Scientist: The target is acetolactate synthase from Xanthomonadales, possibly just one domain of it: MRRMSCSLVLALDRAEGALLRVLGTIERRGWDVLAVNAASDAQAYTVNLTLGGSRDPEILCRQLQRLVDVQEVRLVGEG

The starting binder is a nanobody: EVQLVESGGGLVQPGGSLTLSCAASGFTVSISPVAWYRQAPGKKRELVAGIYSDGTTKYMDSVKGRFTISRDNAKNSVYLQMNSLRAEDTAVYYCARTIFFERIDRWEATSWGQGTLVTVSS

Predicted structure:
């Protein structure tokens, strides 16, 4: 299996523990969290992630969008 | 629970106008990408217009200048204003919550509405 780096942009609800729950899900799905940059505004939490792994990142995106905390998922090019 | 409900379809003459509405629940349109798709009989469902979470918009080439996507955050709704309608615009129009796969420039709908029929004929 080829190990690769991918970058995600998430918009999360401003709820207690949302970022931690999302990061926990990512790690449980077999992805290494290599970088996290999070910023909040009045409406949402924007999280830029760089992840490492050998699994299909499109599958991860679908899994993340199902989470109650997650409003938007974007799979961007290179990190 | 995510739901999308389209309305505003109907019969219209060529050159006419319609406004489609999409009422969303279970997610927030002001911070989620939403798109309109259409499917004509015997054809594949195709992306018509999308609005990203930051408000940036995208249109298929054949509808640019004629269609406008917009949203009303207070009503949690998305609209498609269709002007200068043509016979080839006849289709069932669907509103969808989407994921944007930027690396391959692909929108993927993950939740759909029931669709609203637009018929353009004289």
């Amino acid at each position: 299996m080829r190990r690769m780096s991918c970058s995600l942009v998430l918009a999360l609800d401003r709820a207690e523990g949302a970022l931690l729950r999302v990061l926990g899900t990512i790690e449980r799905r077999g992805w290494d969290v290599l970088a996290v940059n999070a910023a909040s505004d009045a409406q949402a939490y924007t999280v830029n992630l760089t992840l490492g792994g050998s699994r299909d990142p499109e599958i991860l995106c679908r899994q993340l969008q199902r989470l109650v905390d997650v409003q938007e998922v974007r799979l961007v090019g290179e990190g | 629970e995510v739901q999308l409900v389209e309305s505003g379809g109907g019969l219209v003459q060529p050159g006419g106008s319609l406004t489609l509405s999409c009422a969303a629940s279970g997610f927030t349109v002001s911070i989620s990408p939403v798109a309109w798709y259409r499917q004509a009989p015997g054809k594949k469902r195709e992306l018509v217009a999308g609005i990203y979470s930051d408000g940036t918009t995208k249109y298929m080439d054949s509808v640019k200048g004629r269609f406008t996507i917009s949203r009303d955050n207070a009503k949690n709704s998305v609209y498609l204003q269709m002007n200068s309608l043509r016979a080839e615009d006849t289709a069932v129009y669907y509103c969808a919550r989407t994921i944007f796969f930027e690396r391959i420039d692909r929108w993927e709908a993950t939740s759909w509405g029931q669709g609203t029929l637009v018929t353009v004929s004289s």

Which part of the target are we looking at?

Colleague: The site combines a helical surface, carrying target E58, C61, R62 and Q65, with strand residues including Q71 through V76 and E78. Target loop residues such as A44 and V70 border it. All structures and binding effects here are computed estimates that experiments would have to confirm. The starting nanobody has no reliable predicted placement. It is our first reference, and any mutant that beats the reference replaces it.

Scientist: What does E108D do in the binder's CDR3?

Colleague: The contacts of E108 are unknown at this stage. Shortening it is expected to hurt. The mutant has no dependable placement either, so the structure offers no explanation.

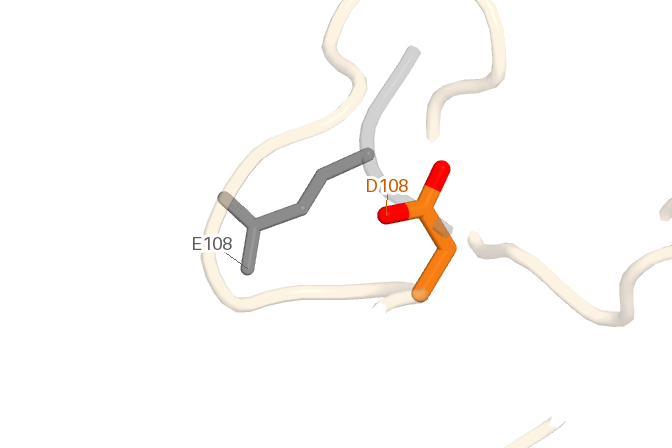
E108D, with the old side chain gray and the new one orange; target residues, blue in close-ups, are too distant to appear here. Throughout, dashed lines are the polar contacts of just the one model drawn; a bond that most other predictions lack is treated as absent in the text.

Scientist: And reversing a CDR3 charge with R97E?

Colleague: Again, I cannot assign partners to the old residue. The mutant is inferior by the score. Its position stays uncertain, so I cannot tie that to a particular repulsion.

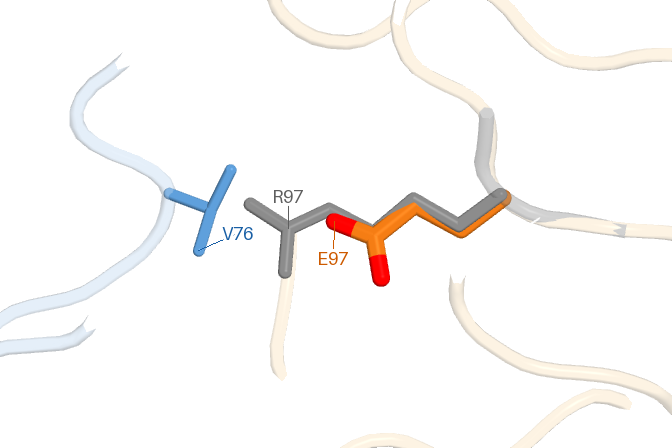
R97E, shown with target V76.

Scientist: What about I99M+R106F, both in CDR3?

Colleague: Neither original residue has trustworthy contacts yet. The pair comes out behind in the prediction, still without a settled pose. Either mutation could be responsible, and the start remains the reference.

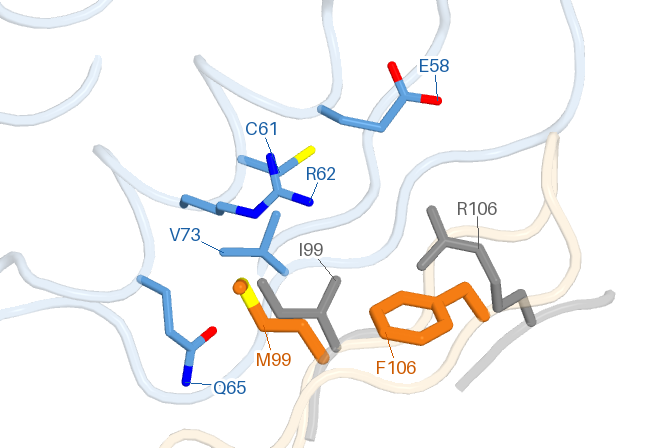
I99M+R106F, with target E58, C61, R62, Q65 and V73.

Scientist: How does F100V fare in the same loop?

Colleague: It trades an aromatic ring, whose partners are unknown, for a small branched side chain. It is expected to help and becomes the reference. The complex now has a credible pose, with the V100 backbone hydrogen-bonded to the backbones of target V73 and L75. Valine favors extended conformations, which may help CDR3 pair with that strand.

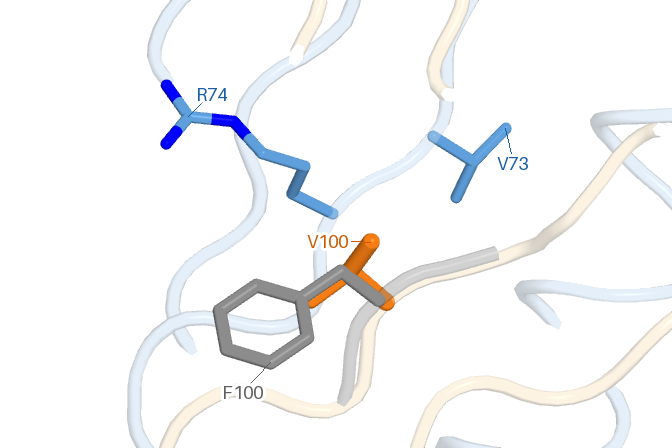
F100V, with target V73 and R74.

Scientist: With V100 in place, what about F27Q+S32R in CDR1?

Colleague: Binder F27 only grazes target Q71, while S32 hydrogen-bonds to both its backbone and its side chain. The mutant comes out far behind in the prediction and loses its defined pose. Arginine may be too large for the serine's place, though F27Q could contribute.

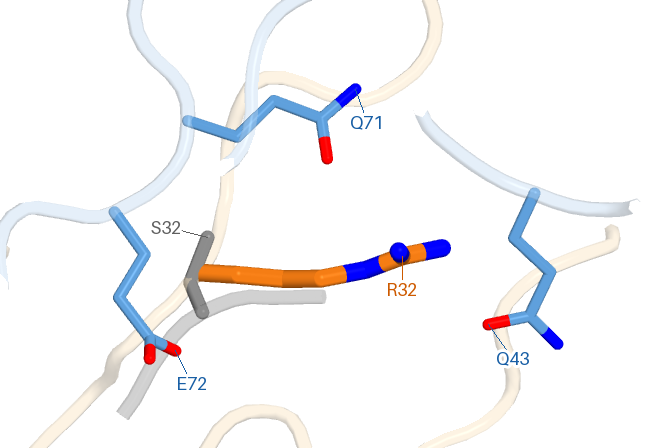
S32R, with target Q43, Q71 and E72.

Scientist: What happens with S53Y in CDR2?

Colleague: Binder S53 rests against target E72 and hydrogen-bonds to it. Tyrosine is inferior by the score, and the docking becomes uncertain. A bulky ring probably cannot reproduce the serine's short-range bond.

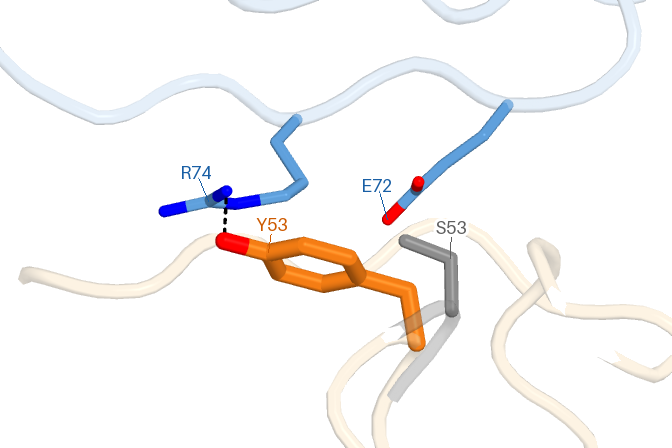
S53Y, with target E72 and R74.

Scientist: And F101A, back in CDR3?

Colleague: The F101 ring lies against target E58, C61 and L75, spanning helix and strand. Removing it is expected to hurt badly. No reliable pose remains, plausibly because a methyl group leaves that junction unfilled.

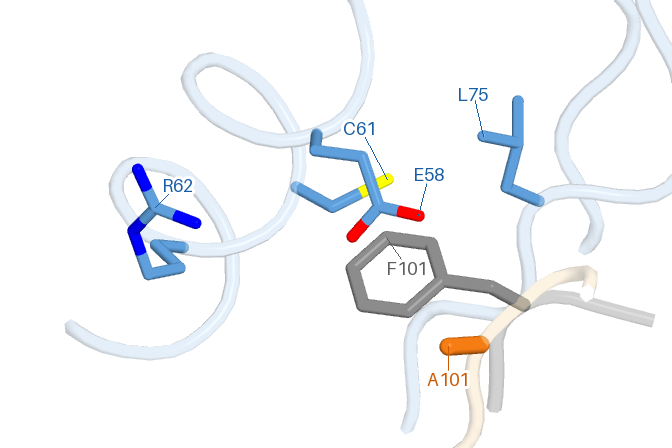
F101A, with target E58, C61, R62 and L75.

Scientist: What does P33G+F101Y do?

Colleague: Binder P33, in CDR1, leans on target E72, and F101 has the contacts just described. This mutant comes out far ahead in the prediction, and both mutations enter the reference. The backbones of binder G33 and S53 gain hydrogen bonds to target E72, while Y101 keeps the ring's partners. Unlike proline, glycine has a backbone NH and can flex, which may let the loops settle around E72. Still, I cannot divide the credit between the mutations.

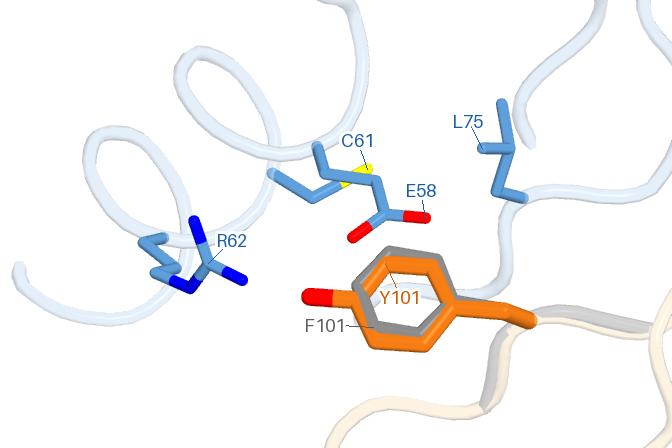
F101Y, with target E58, C61, R62 and L75.

Scientist: How about S32D on that background?

Colleague: Binder S32 still bonds to the backbone and side chain of target Q71. Aspartate is far inferior by the score, with no trustworthy placement. It lacks serine's hydroxyl donor and brings a negative charge near target E72, either of which might explain the loss.

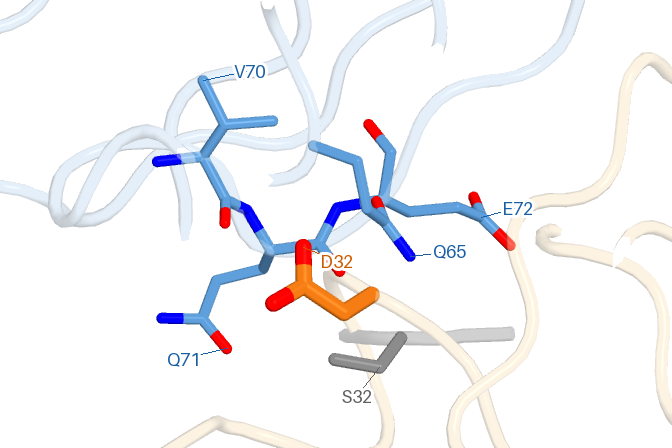
S32D overlaid on the reference pose, with target Q65, V70, Q71 and E72.

Scientist: What about R106K in CDR3?

Colleague: Binder R106 forms a salt bridge with target E58, while sitting near the similarly charged target R62. The mutant is about level in the prediction, so the reference keeps arginine. Lysine preserves both relationships, suggesting that either positive side chain serves.

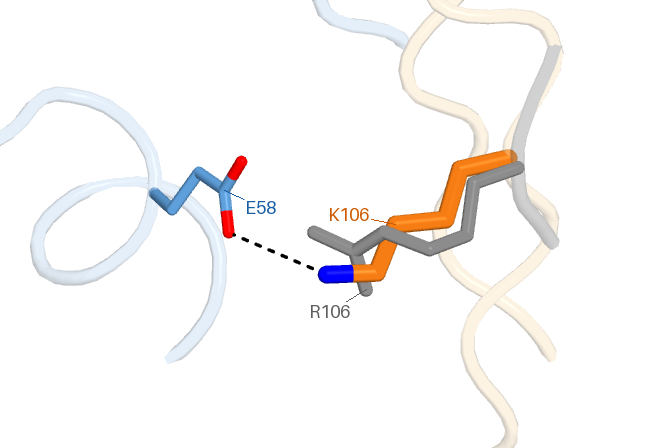
R106K, with target E58.

Scientist: And Y101D+T110Q, also in CDR3?

Colleague: Binder Y101 covers target E58, C61 and L75, and T110 touches and hydrogen-bonds to target Q65. Together the mutations are expected to hurt greatly, and the pose becomes unreliable. Replacing the ring with an acid beside target E58 is a likely cause, consistent with F101A, but the share of T110Q is unknown.

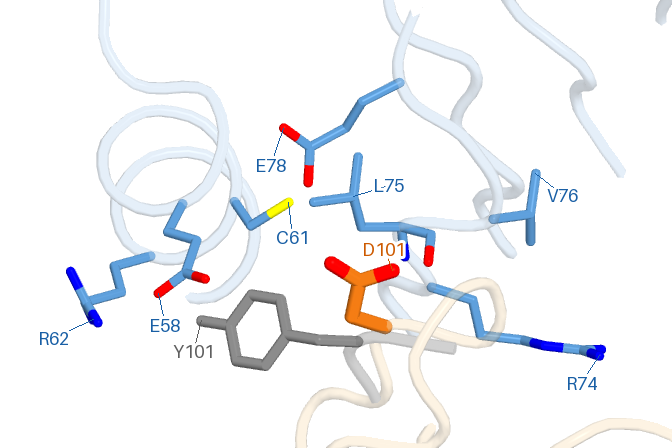
Y101D overlaid on the reference pose, with target residues including E58, C61 and L75.

Scientist: What does Y52I do in CDR2?

Colleague: Binder Y52 sits against target R74. Isoleucine is far superior by the score and is carried forward. It contacts the same arginine, so the partners alone do not explain the gain. Perhaps a compact aliphatic group fits the arginine's hydrocarbon stem more comfortably.

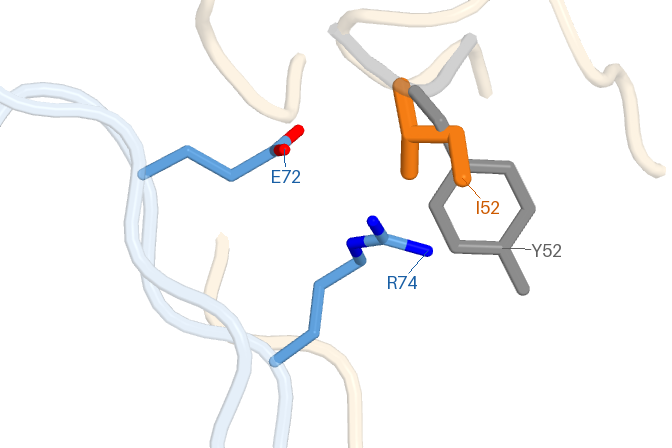
Y52I, with target E72 and R74.

Scientist: How does E108Y compare with that reference?

Colleague: Binder E108 lies against target R62 and forms a salt bridge with it, although the acidic target E58 is close. The mutant comes out far behind in the prediction. Tyrosine still touches R62, and binder E102 gains packing against target R74, but the bridge to R62 is gone. That attraction apparently outweighs any relief from repulsion.

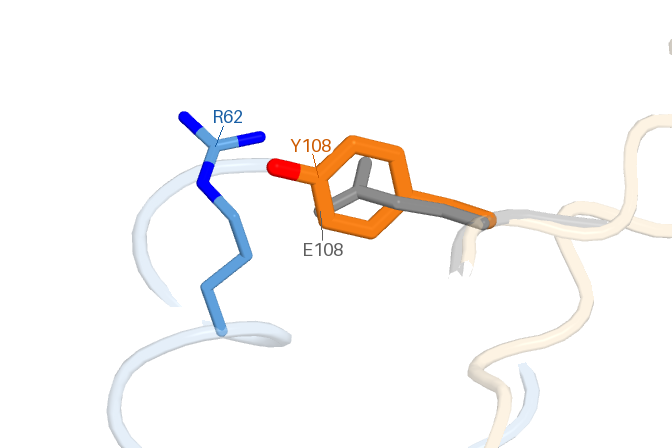
E108Y, with target R62.

Scientist: What about S32K+I99H?

Colleague: Binder S32 bonds to the backbone of target Q71, and I99 nestles among target C61, R62, Q65 and V73. The pair is expected to hurt severely, leaving no dependable pose. Lysine may crowd a tight spot, and histidine puts a polar ring where a hydrophobic group sat. Their effects cannot be separated.

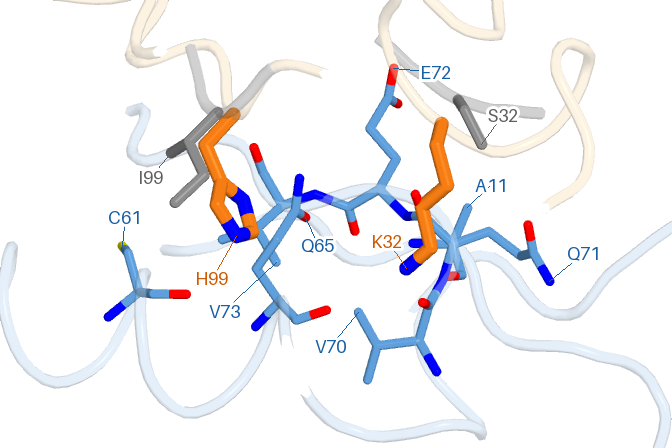
S32K+I99H overlaid on the reference pose, with target residues including C61, Q65, Q71 and V73.

Scientist: And R103K+E108Y in CDR3?

Colleague: Binder R103 just brushes target L75 and E78, while E108 pairs with target R62. This mutant is far inferior by the score. K103 only skims L75, and Y108 touches R62 without a salt bridge. Binder R106 is no longer close to R62's positive charge, but that does not compensate. Given E108Y alone, the missing bridge is the likeliest cause.

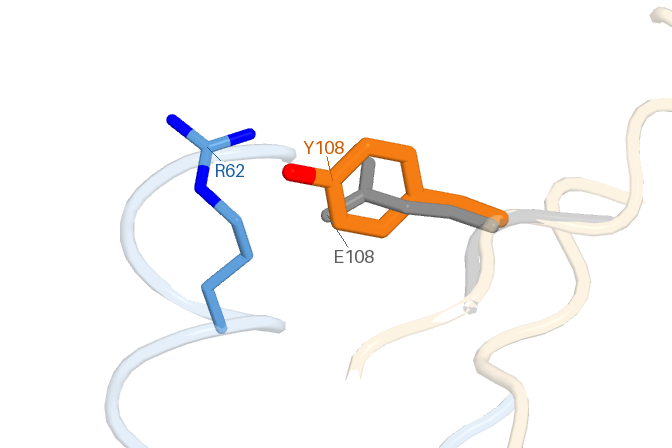
E108Y in the double mutant, with target R62.

Scientist: What happens with I31V+R103N?

Colleague: Binder I31, in CDR1, contacts target A44 and Q71, and R103 has only those glancing contacts. The score is essentially unchanged, and the reference stays. V31 keeps the same partners, N103 hydrogen-bonds to target E78, and binder E102 gains packing against target R74. Both positions may be tolerant, unless opposing effects cancel. Added contacts need not improve a design.

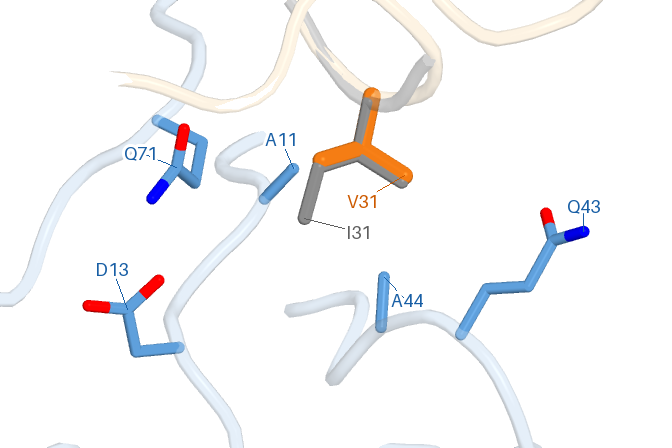
I31V, with target A11, D13, Q43, A44 and Q71.

Scientist: How about R97K+Y101A?

Colleague: Binder R97 rests on target Q65 and hydrogen-bonds to the backbones of Q65, V70 and Q71. Y101 spans target E58, C61 and L75. The mutant comes out far behind in the prediction and cannot be placed reliably. Lysine probably cannot match arginine's spread of donors, but alanine at 101 is already costly alone, so the cost of R97K is uncertain.

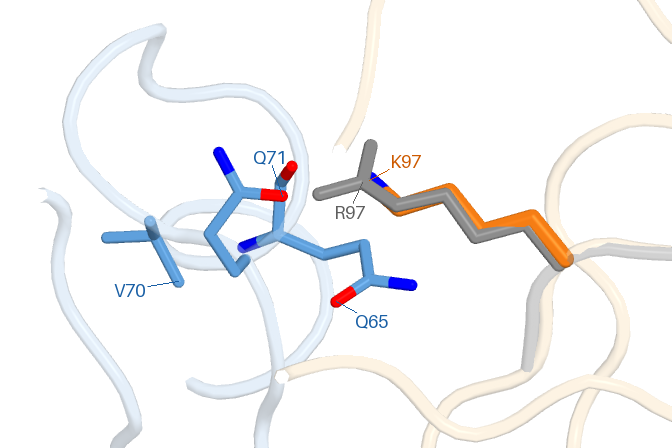
R97K overlaid on the reference pose, with target Q65, V70 and Q71.

Scientist: And I52Y+Y101F?

Colleague: That restores two starting residues, where I52 meets target R74 and Y101 meets target E58, C61 and L75. It is expected to hurt substantially. Y52 still touches R74, while F101 keeps E58 and L75 but loses C61. Undoing Y52I could account for the drop, so this does not establish that the hydroxyl at 101 matters.

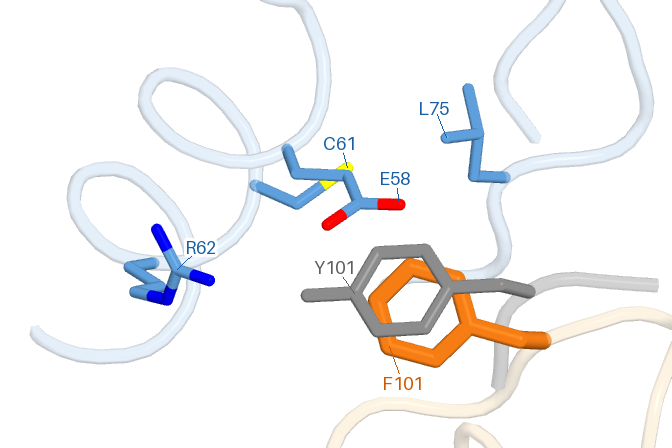
Y101F, with target E58, C61, R62 and L75.

Scientist: Which design is best overall?

Colleague: The one carrying P33G+Y52I+F100V+F101Y, which is far superior to the start by the score and has a confidently modelled interface. Its sequence is: EVQLVESGGGLVQPGGSLTLSCAASGFTVSISGVAWYRQAPGKKRELVAGIISDGTTKYMDSVKGRFTISRDNAKNSVYLQMNSLRAEDTAVYYCARTIVYERIDRWEATSWGQGTLVTVSS

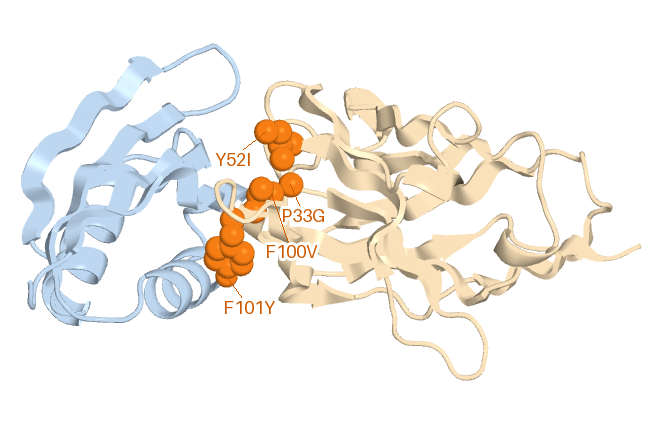
The whole final complex, with the target pale blue, the binder pale orange and side chains that differ from the start as orange spheres.

Scientist: So what does this target want from a binder?

Colleague: The predictions favor a CDR3 that pairs with the target's strand while covering the adjacent helix. Binder V100 and E102 make backbone bonds along target V73 and L75, with valine preferred to phenylalanine at 100. Hydrophobic I99 and an aromatic ring at 101 fill the space between helix and strand.

Around that core, they favor complementary charges: binder glutamate at 108 for target R62, and arginine or lysine at 106 for target E58. Binder E102 also bridges to target R74, and R97, T98 and T110 bond to target Q65, though their individual worth is less certain. In the binder's other loops, the preference is for small residues, S32, G33 and S53, bonding to target Q71 and E72, plus isoleucine at 52 against target R74.

The predictions argue against bulk or charge at binder position 32, tyrosine at 52 or 53, an acid at 97, losing the ring at 101, and giving up the salt bridge at 108. Binder positions 31 and 103 appear to leave more room for variation.